# Mutational analysis of a minibinder against the endonuclease VapC

The starting design was an 80-residue helical minibinder, modelled against a largely helical surface of the tRNA(fMet)-specific endonuclease VapC from Methanobacteriaceae. All structures and outcomes below were computed, and none was measured experimentally.

Target sequence: MIFLDASFLVALFVENDDYHEMAVKYVPEIINEEKVISKLTIAETITMLSTSLETKEIREIYNNLYENFTVIEDTDYFNDAMKVFVRYDATLSFFDSMYMYIMLMRDIYKIASFDSHFENKDKIIRVPNLPKNMKLRKR

Starting design: MEKIEISKEEKRKLLEKYAKKVEEALKKGDRKLANQYIKELAEKLAKIKENSPLEYKFLAAFFKGSPEKAFKILKKALKE

The two are predicted to dock like this:
Amino acid sequence: MIFLDASFLVALFVENDDYHEMAVKYVPEIINEEKVISKLTIAETITMLSTSLETKEIREIYNNLYENFTVIEDTDYFNDAMKVFVRYDATLSFFDSMYMYIMLMRDIYKIASFDSHFENKDKIIRVPNLPKNMKLRKR
Amino acid sequence: MEKIEISKEEKRKLLEKYAKKVEEALKKGDRKLANQYIKELAEKLAKIKENSPLEYKFLAAFFKGSPEKAFKILKKALKE
């Protein structure tokens, strides 16, 4: 079981993303795993894609997300995500705070992400590993 | 995850088989069937020890759910 954040999904879907090659090479490692995202993940991803892809392609991606991903309904978790956000003194975005809460609640220890905020977090393994000369995205 | 090796010719035959299936489904306008064949191929490629850059792009297209784009990538991979 693996959580995927918007940074990883954008890297998969956008050919000229700096992390595209790393994302596509990691797909074989996760194709048979349960791939978990949340409703906030969808909203964040669709918003980020708007700068790179045409709306027709974005609509196709949106319509097919439920076929390839387990989508967690996160409406009831906003208060819990806010507690995580406060615990980290706003060093995580609210999106990242929601993802950490879901991962804790569902016993998910791996996240596919290029966001540096998931590096060196207790009980979280960020994947994929990057080559030595490549840096994670800072937000 | 355990991976298998297959010959270049066996891989080419696998890609050709699925390219024909996807093409036929798309000609009928059956996008659901086309996506099913793409998923079957993606699952088989994931078990193979070495994949080309175009085969990795095919795996990414599977997640997009665009059978037309996945088919284009598959045809391009067959030309290599």
């Amino acid at each position: 079981m693996i959580f995927l954040d918007a940074s990883f999904l954008v890297a998969l879907f956008v050919e000229n993303d700096d992390y595209h090659e790393m994302a596509v090479k990691y797909v074989p490692e996760i194709i048979n795993e349960e791939k978990v995202i949340s409703k906030l993940t969808i909203a964040e991803t669709i918003t980020m894609l708007s700068t790179s892809l045409e709306t027709k392609e974005i609509r196709e991606i949106y319509n097919n997300l439920y076929e390839n991903f387990t989508v967690i309904e996160d409406t009831d978790y906003f208060n819990d995500a806010m507690k995580v956000f406060v615990r980290y003194d706003a060093t995580l975005s609210f999106f990242d705070s929601m993802y950490m809460y879901i991962m804790l609640m569902r016993d998910i220890y791996k996240i596919a992400s290029f966001d540096s905020h998931f590096e060196n977090k207790d009980k979280i393994i960020r994947v994929p590993n990057l080559p030595k000369n490549m840096k994670l995205r800072k937000r | 995850m355990e991976k298998i090796e297959i010959s270049k010719e066996e891989k080419r035959k696998l890609l050709e088989k699925y390219a024909k299936k996807v093409e036929e489904a798309l000609k009928k306008g059956d996008r659901k069937l086309a996506n099913q064949y793409i998923k079957e191929l993606a699952e088989k490629l994931a078990k193979i020890k070495e994949n080309s850059p175009l085969e990795y792009k095919f795996l990414a297209a599977f997640f997009k759910g665009s059978p037309e784009k996945a088919f284009k990538i598959l045809k391009k991979a067959l030309k290599e």

The binder's third helix formed the centre of the interface, with F63 lying against target L12, V27, K35, N68 and F69. Binder M1, A46, Y56 and L59 covered the neighbouring target stretch from V24 to I31. Binder lysines made salt bridges to acidic target residues: K3 to E29, K57 to E15, and both K64 and K69 to E57. Each mutant was built from the best design so far and compared with it, and all mutations were in the binder.

## 1. K64H

K64, at the end of helix 3, contacted target F13 and I61, hydrogen-bonded to the F13 backbone and paired with E57. With histidine here, the modelled interface improved, and K64H was carried forward. H64 lay against target F13, E57 and I61, with a hydrogen bond to E57 and a backbone-to-backbone one to I61. Binder F63 also gained contact with target F13, suggesting that the compact ring let the helix settle more closely.

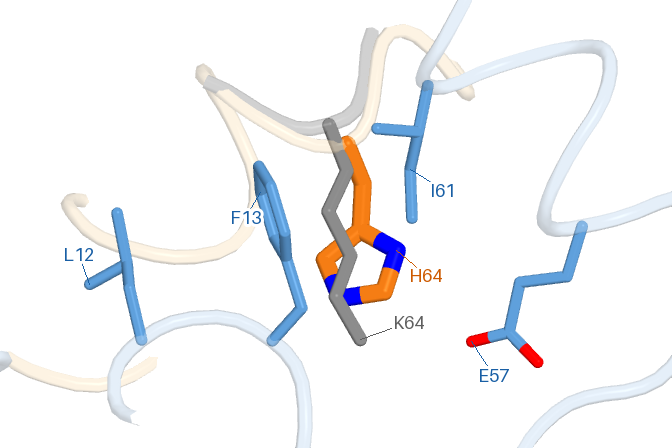
K64H beside target L12, F13, E57 and I61, with the old side chain gray, the new one orange and target residues blue. The close-ups each come from a single predicted structure, whose polar contacts are dashed; the description keeps to bonds found in a majority of the models.

## 2. K69T

K69, in helix 4, formed a salt bridge with target E57. The threonine mutant ranked worse and was set aside. T69 only grazed target E60, and binder H64 lost its backbone hydrogen bond to target I61. A short, neutral side chain probably could not replace lysine beside this acidic patch.

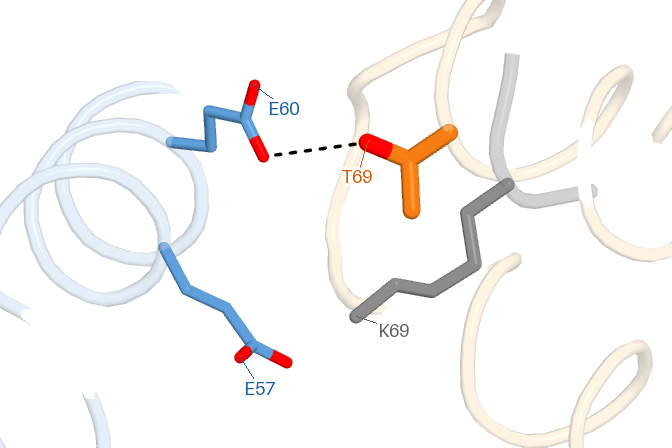
K69T with target E57 and E60.

## 3. N35Q

N35, in helix 2, had no consistent contact with the target. Lengthening it to glutamine was predicted to improve binding, and the mutation was kept. Q35 just brushed target N64, while binder F63 gained contact with target I31. These small changes did not clearly explain the gain.

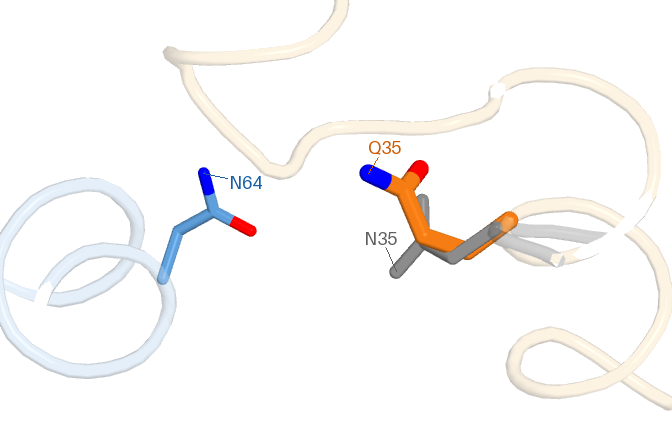
N35Q with target N64.

## 4. F63V

F63, in helix 3, sat among target L12, F13, V27, I31, K35 and F69, and its backbone hydrogen-bonded to target N64. On substitution with valine, the modelled interface deteriorated sharply, so phenylalanine stayed. V63 reached only target F13 and F69, and its binder neighbours F62 and H64 lost backbone hydrogen bonds. Valine is hydrophobic, but apparently too small to fill this pocket as the aromatic ring did.

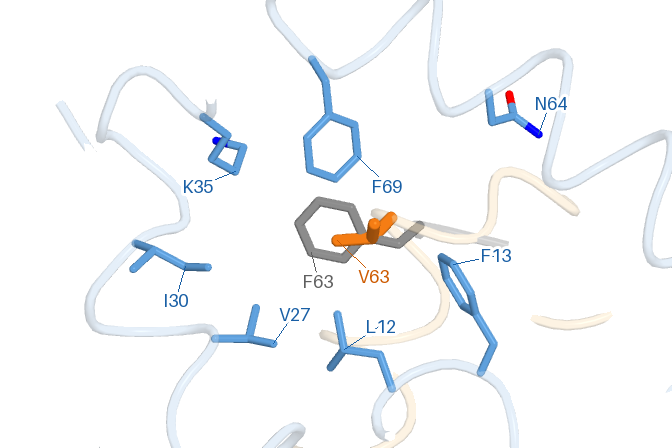
F63V among target L12, F13, V27, I30, K35, N64 and F69.

## 5. F63K

The same phenylalanine, seated in its mostly nonpolar pocket, was changed to lysine. This mutant came out far behind in the prediction and was dropped. No reliable placement was obtained for K63. A flexible, charged chain would presumably be a poor substitute for a flat hydrophobic ring.

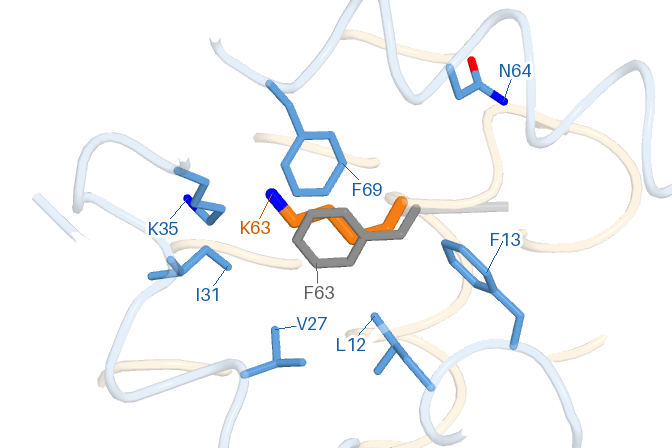
F63K among target L12, F13, V27, I31, K35, N64 and F69.

## 6. E43D

E43, in helix 2, rested on target N32 and hydrogen-bonded to it through the backbone. Aspartate was predicted to destabilize the complex greatly and was not retained. D43 made only glancing contact with target I31 and N32, and binder A46 and F63 both lost target I31. Since the charge was unchanged, the likely cause was aspartate's shorter reach or lower helix propensity.

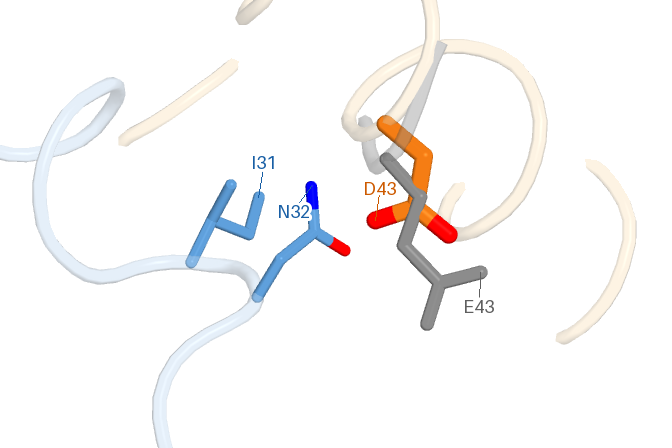
E43D with target I31 and N32.

## 7. K3T and A42L

K3, in the N-terminal loop, paired with target E29, while A42, in helix 2, lightly touched target I31. The double mutant ranked far worse and was discarded. Neither new residue could be placed with confidence. Loss of the salt bridge or crowding by leucine could have been responsible, but their effects were not separated.

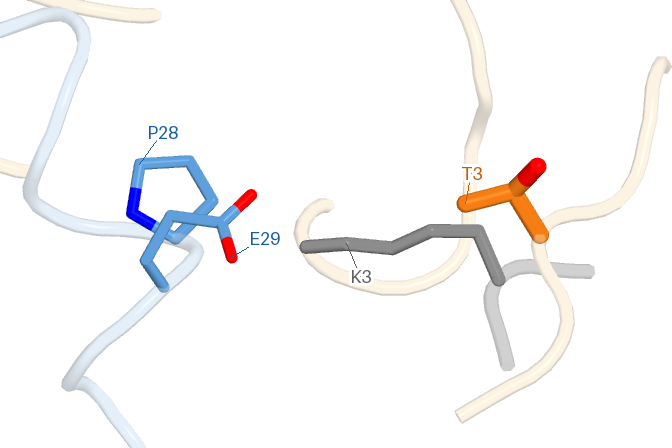
K3T with target P28 and E29.

## 8. R31L and E43D

In helix 2, R31 had marginal contact with target E60, and E43 lay against target N32. Together, the mutations were predicted to impair binding severely, and neither was kept. L31 made no persistent target contact, D43 again only skimmed target I31 and N32, and binder F63 lost target I31. E43D alone had caused a large decline, so the contribution of R31L remained uncertain.

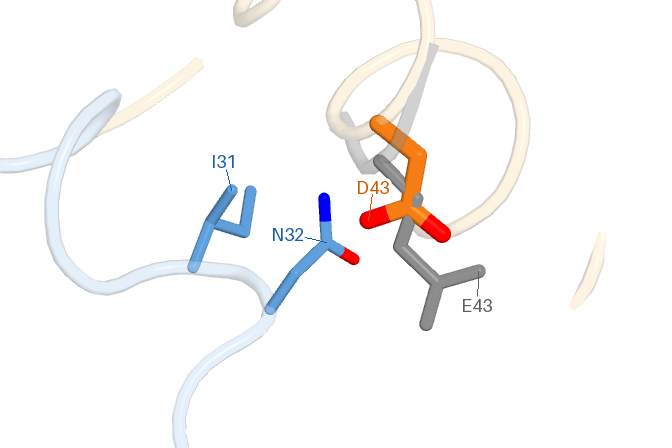
E43D beside target I31 and N32.

## 9. A46G and L59M

A46, in helix 2, contacted target P28 and I31, and L59, in helix 3, contacted target V27 and P28. The pair came out ahead in the prediction and entered the best design so far. G46 only grazed the target, and M59 rested on target P28. Binder K47 gained target N32 and binder F63 gained target I30, although binder Y56 lost target V24. Removing a methyl group and introducing a more flexible chain may have eased the fit, but neither mutation could be credited alone.

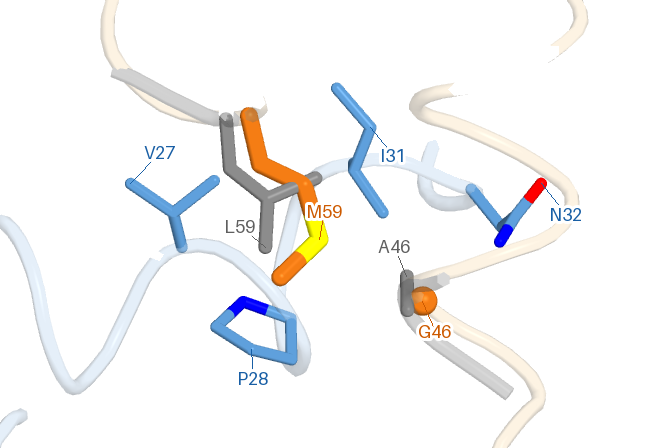
L59M and A46G with target V27, P28, I31 and N32.

## 10. E43K and Y56K

Binder E43 still engaged target N32, while Y56, in helix 3, lay on target K25 and P28. The two lysines were jointly predicted to stabilize the complex, and both were carried forward. K43 kept the backbone hydrogen bond to target N32, and K56 contacted target P28. Binder K3 gained a hydrogen bond to the target P28 backbone, and binder M59 reached target I31. Added positive charge may have suited a region containing target E29, although neither new lysine formed a salt bridge.

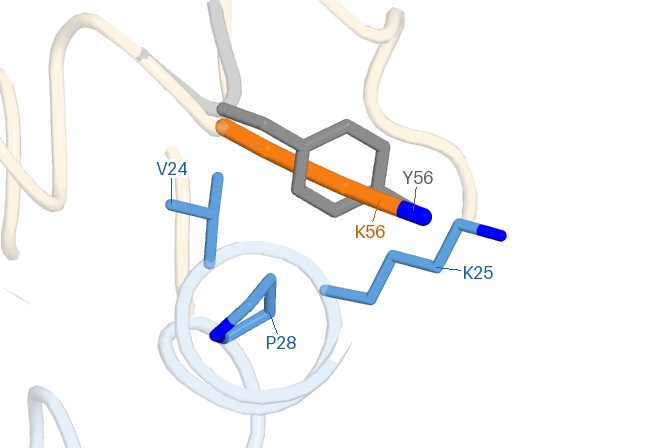
Y56K with target V24, K25 and P28.

## 11. F63R

Arginine replaced F63, which still filled the pocket lined by target L12, F13, V27, I31, K35 and F69. The modelled interface deteriorated greatly, and the mutant was set aside. R63 contacted only target K35 and N68, bringing its positive charge close to that of K35. Lost aromatic packing and charge repulsion probably outweighed peripheral gains, such as a salt bridge from binder K57 to target E15.

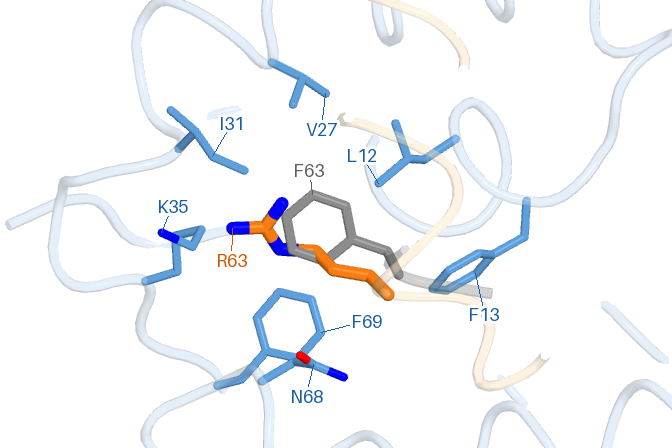
F63R among target L12, F13, V27, I31, K35, N68 and F69.

## 12. P53D and M59I

In helix 3, P53 had no lasting target contact, and M59 lay against target P28 and I31. The mutant ranked about level with the best design so far, which stayed in place. D53 likewise found no steady partner, while I59 contacted target V27, P28 and I31. The added packing may have been offset by loss of the hydrogen bond from binder K3 to target P28.

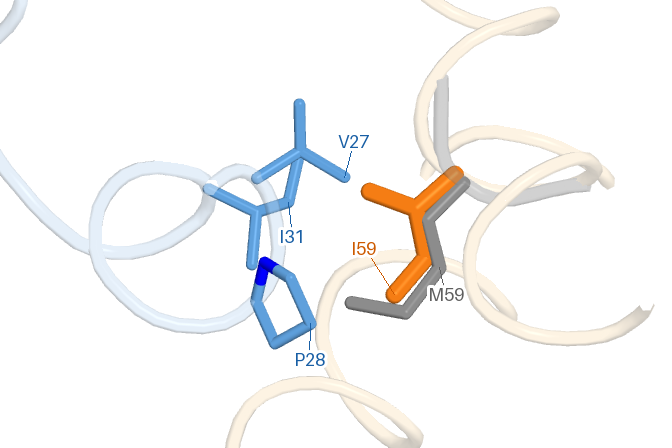
M59I with target V27, P28 and I31.

## 13. K56L and F62L

Also in helix 3, K56 touched target P28, and F62 covered target I31 and N68. Leucine at both positions left predicted binding essentially unchanged, and the pair was not adopted. L56 kept target P28, while L62 kept target N68 and made a backbone hydrogen bond to target N64. An aliphatic chain seemed sufficient at these sites, at least in combination.

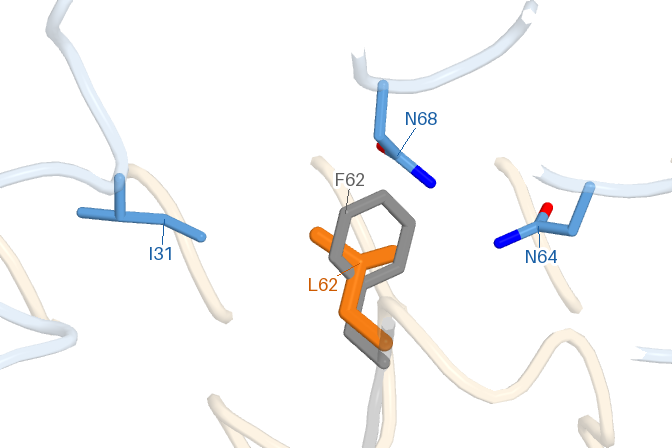
F62L with target I31, N64 and N68.

## 14. A42F

A42, in helix 2, by now sat directly against target I31. Phenylalanine here was predicted to destabilize the complex substantially, so alanine remained. F42 still contacted target I31, but binder K43 and K47 lost interactions with target N32, and binder K3 lost its salt bridge to target E29. The bulky ring probably wedged helix 2 away from the surface.

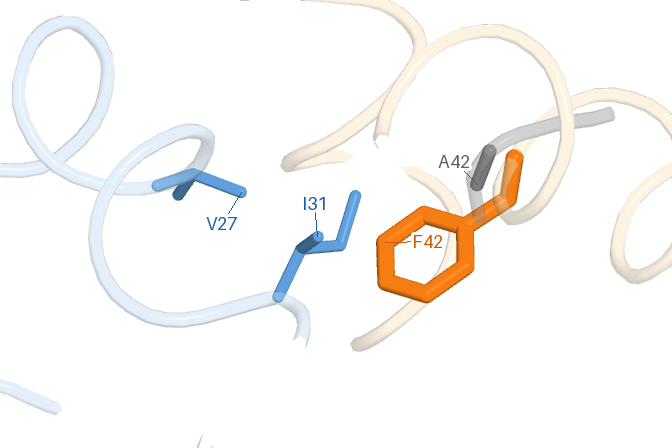
A42F with target V27 and I31.

## 15. M59I

M59, which contacted target P28 and I31, was changed to isoleucine on its own. The prediction hardly moved, and methionine was retained. I59 again added target V27, and binder K3 again lost its hydrogen bond to target P28. Binder E68 also approached the like-charged target E60. Either hydrophobic side chain appeared to serve at position 59.

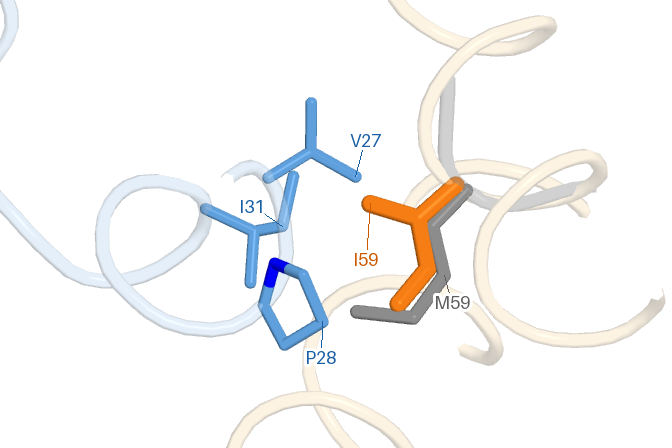
M59I beside target V27, P28 and I31.

## 16. A42L and F63A

Binder A42 lay against target I31, and binder F63 occupied the adjoining hydrophobic pocket. This combination ranked far worse and was discarded. L42 kept target I31, whereas A63 retained only target L12, F13 and the backbone hydrogen bond to N64. Emptying the pocket and crowding helix 2 probably both contributed, although their shares could not be assigned.

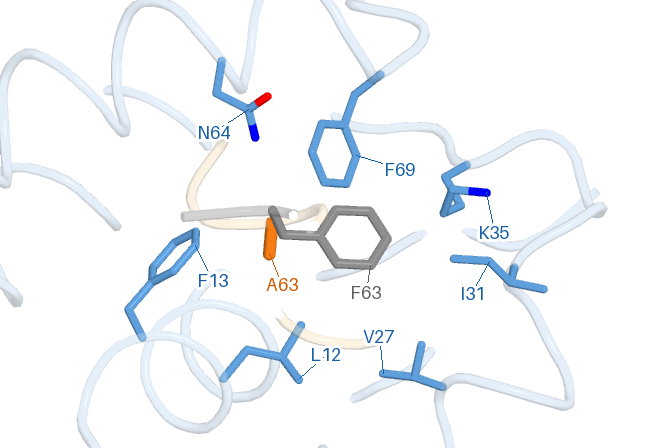
F63A among target L12, F13, V27, I31, K35, N64 and F69.

## The best design overall

Mutant 10, carrying N35Q, E43K, A46G, Y56K, L59M and K64H, was the best of the series. It ranked far better than the starting design, and its interface was predicted with confidence.

Final design: MEKIEISKEEKRKLLEKYAKKVEEALKKGDRKLAQQYIKELAKKLGKIKENSPLEKKFMAAFFHGSPEKAFKILKKALKE

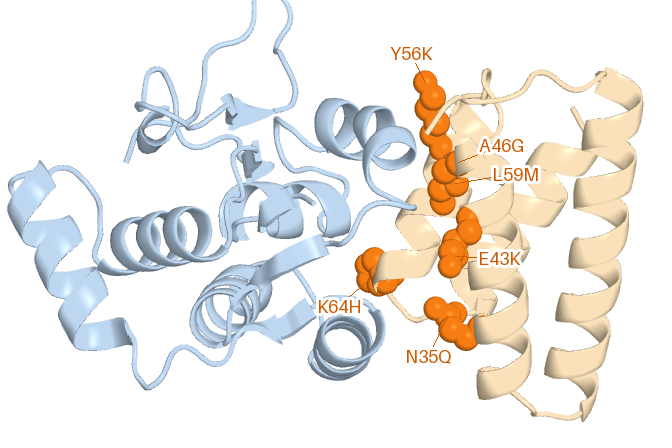
The whole final complex, with the target pale blue, the binder pale orange and side chains that differ from the start as orange spheres.

Above all, the predictions favored phenylalanine at binder position 63, filling the pocket formed by target L12, F13, V27, I31, K35 and F69. Beside it, histidine was preferred to lysine at position 64, against target F13. Other helix 3 sites were more permissive: position 59 accepted methionine or isoleucine over target P28 and I31, and positions 56 and 62 jointly tolerated leucine.

On helix 2, the predictions favored a small residue at position 42, facing target I31, a long side chain at 43, beside target N32, and glutamine over asparagine at 35. Binder G46 with M59, and K43 with K56, were supported only as pairs. Around the edge, basic residues appeared to suit the acidic surface: binder K3 paired with target E29, binder R31 paired with target E60, and lysine outranked threonine at position 69. The changes to avoid, according to the predictions, were a smaller or charged residue at 63, added bulk at 42 and aspartate at 43.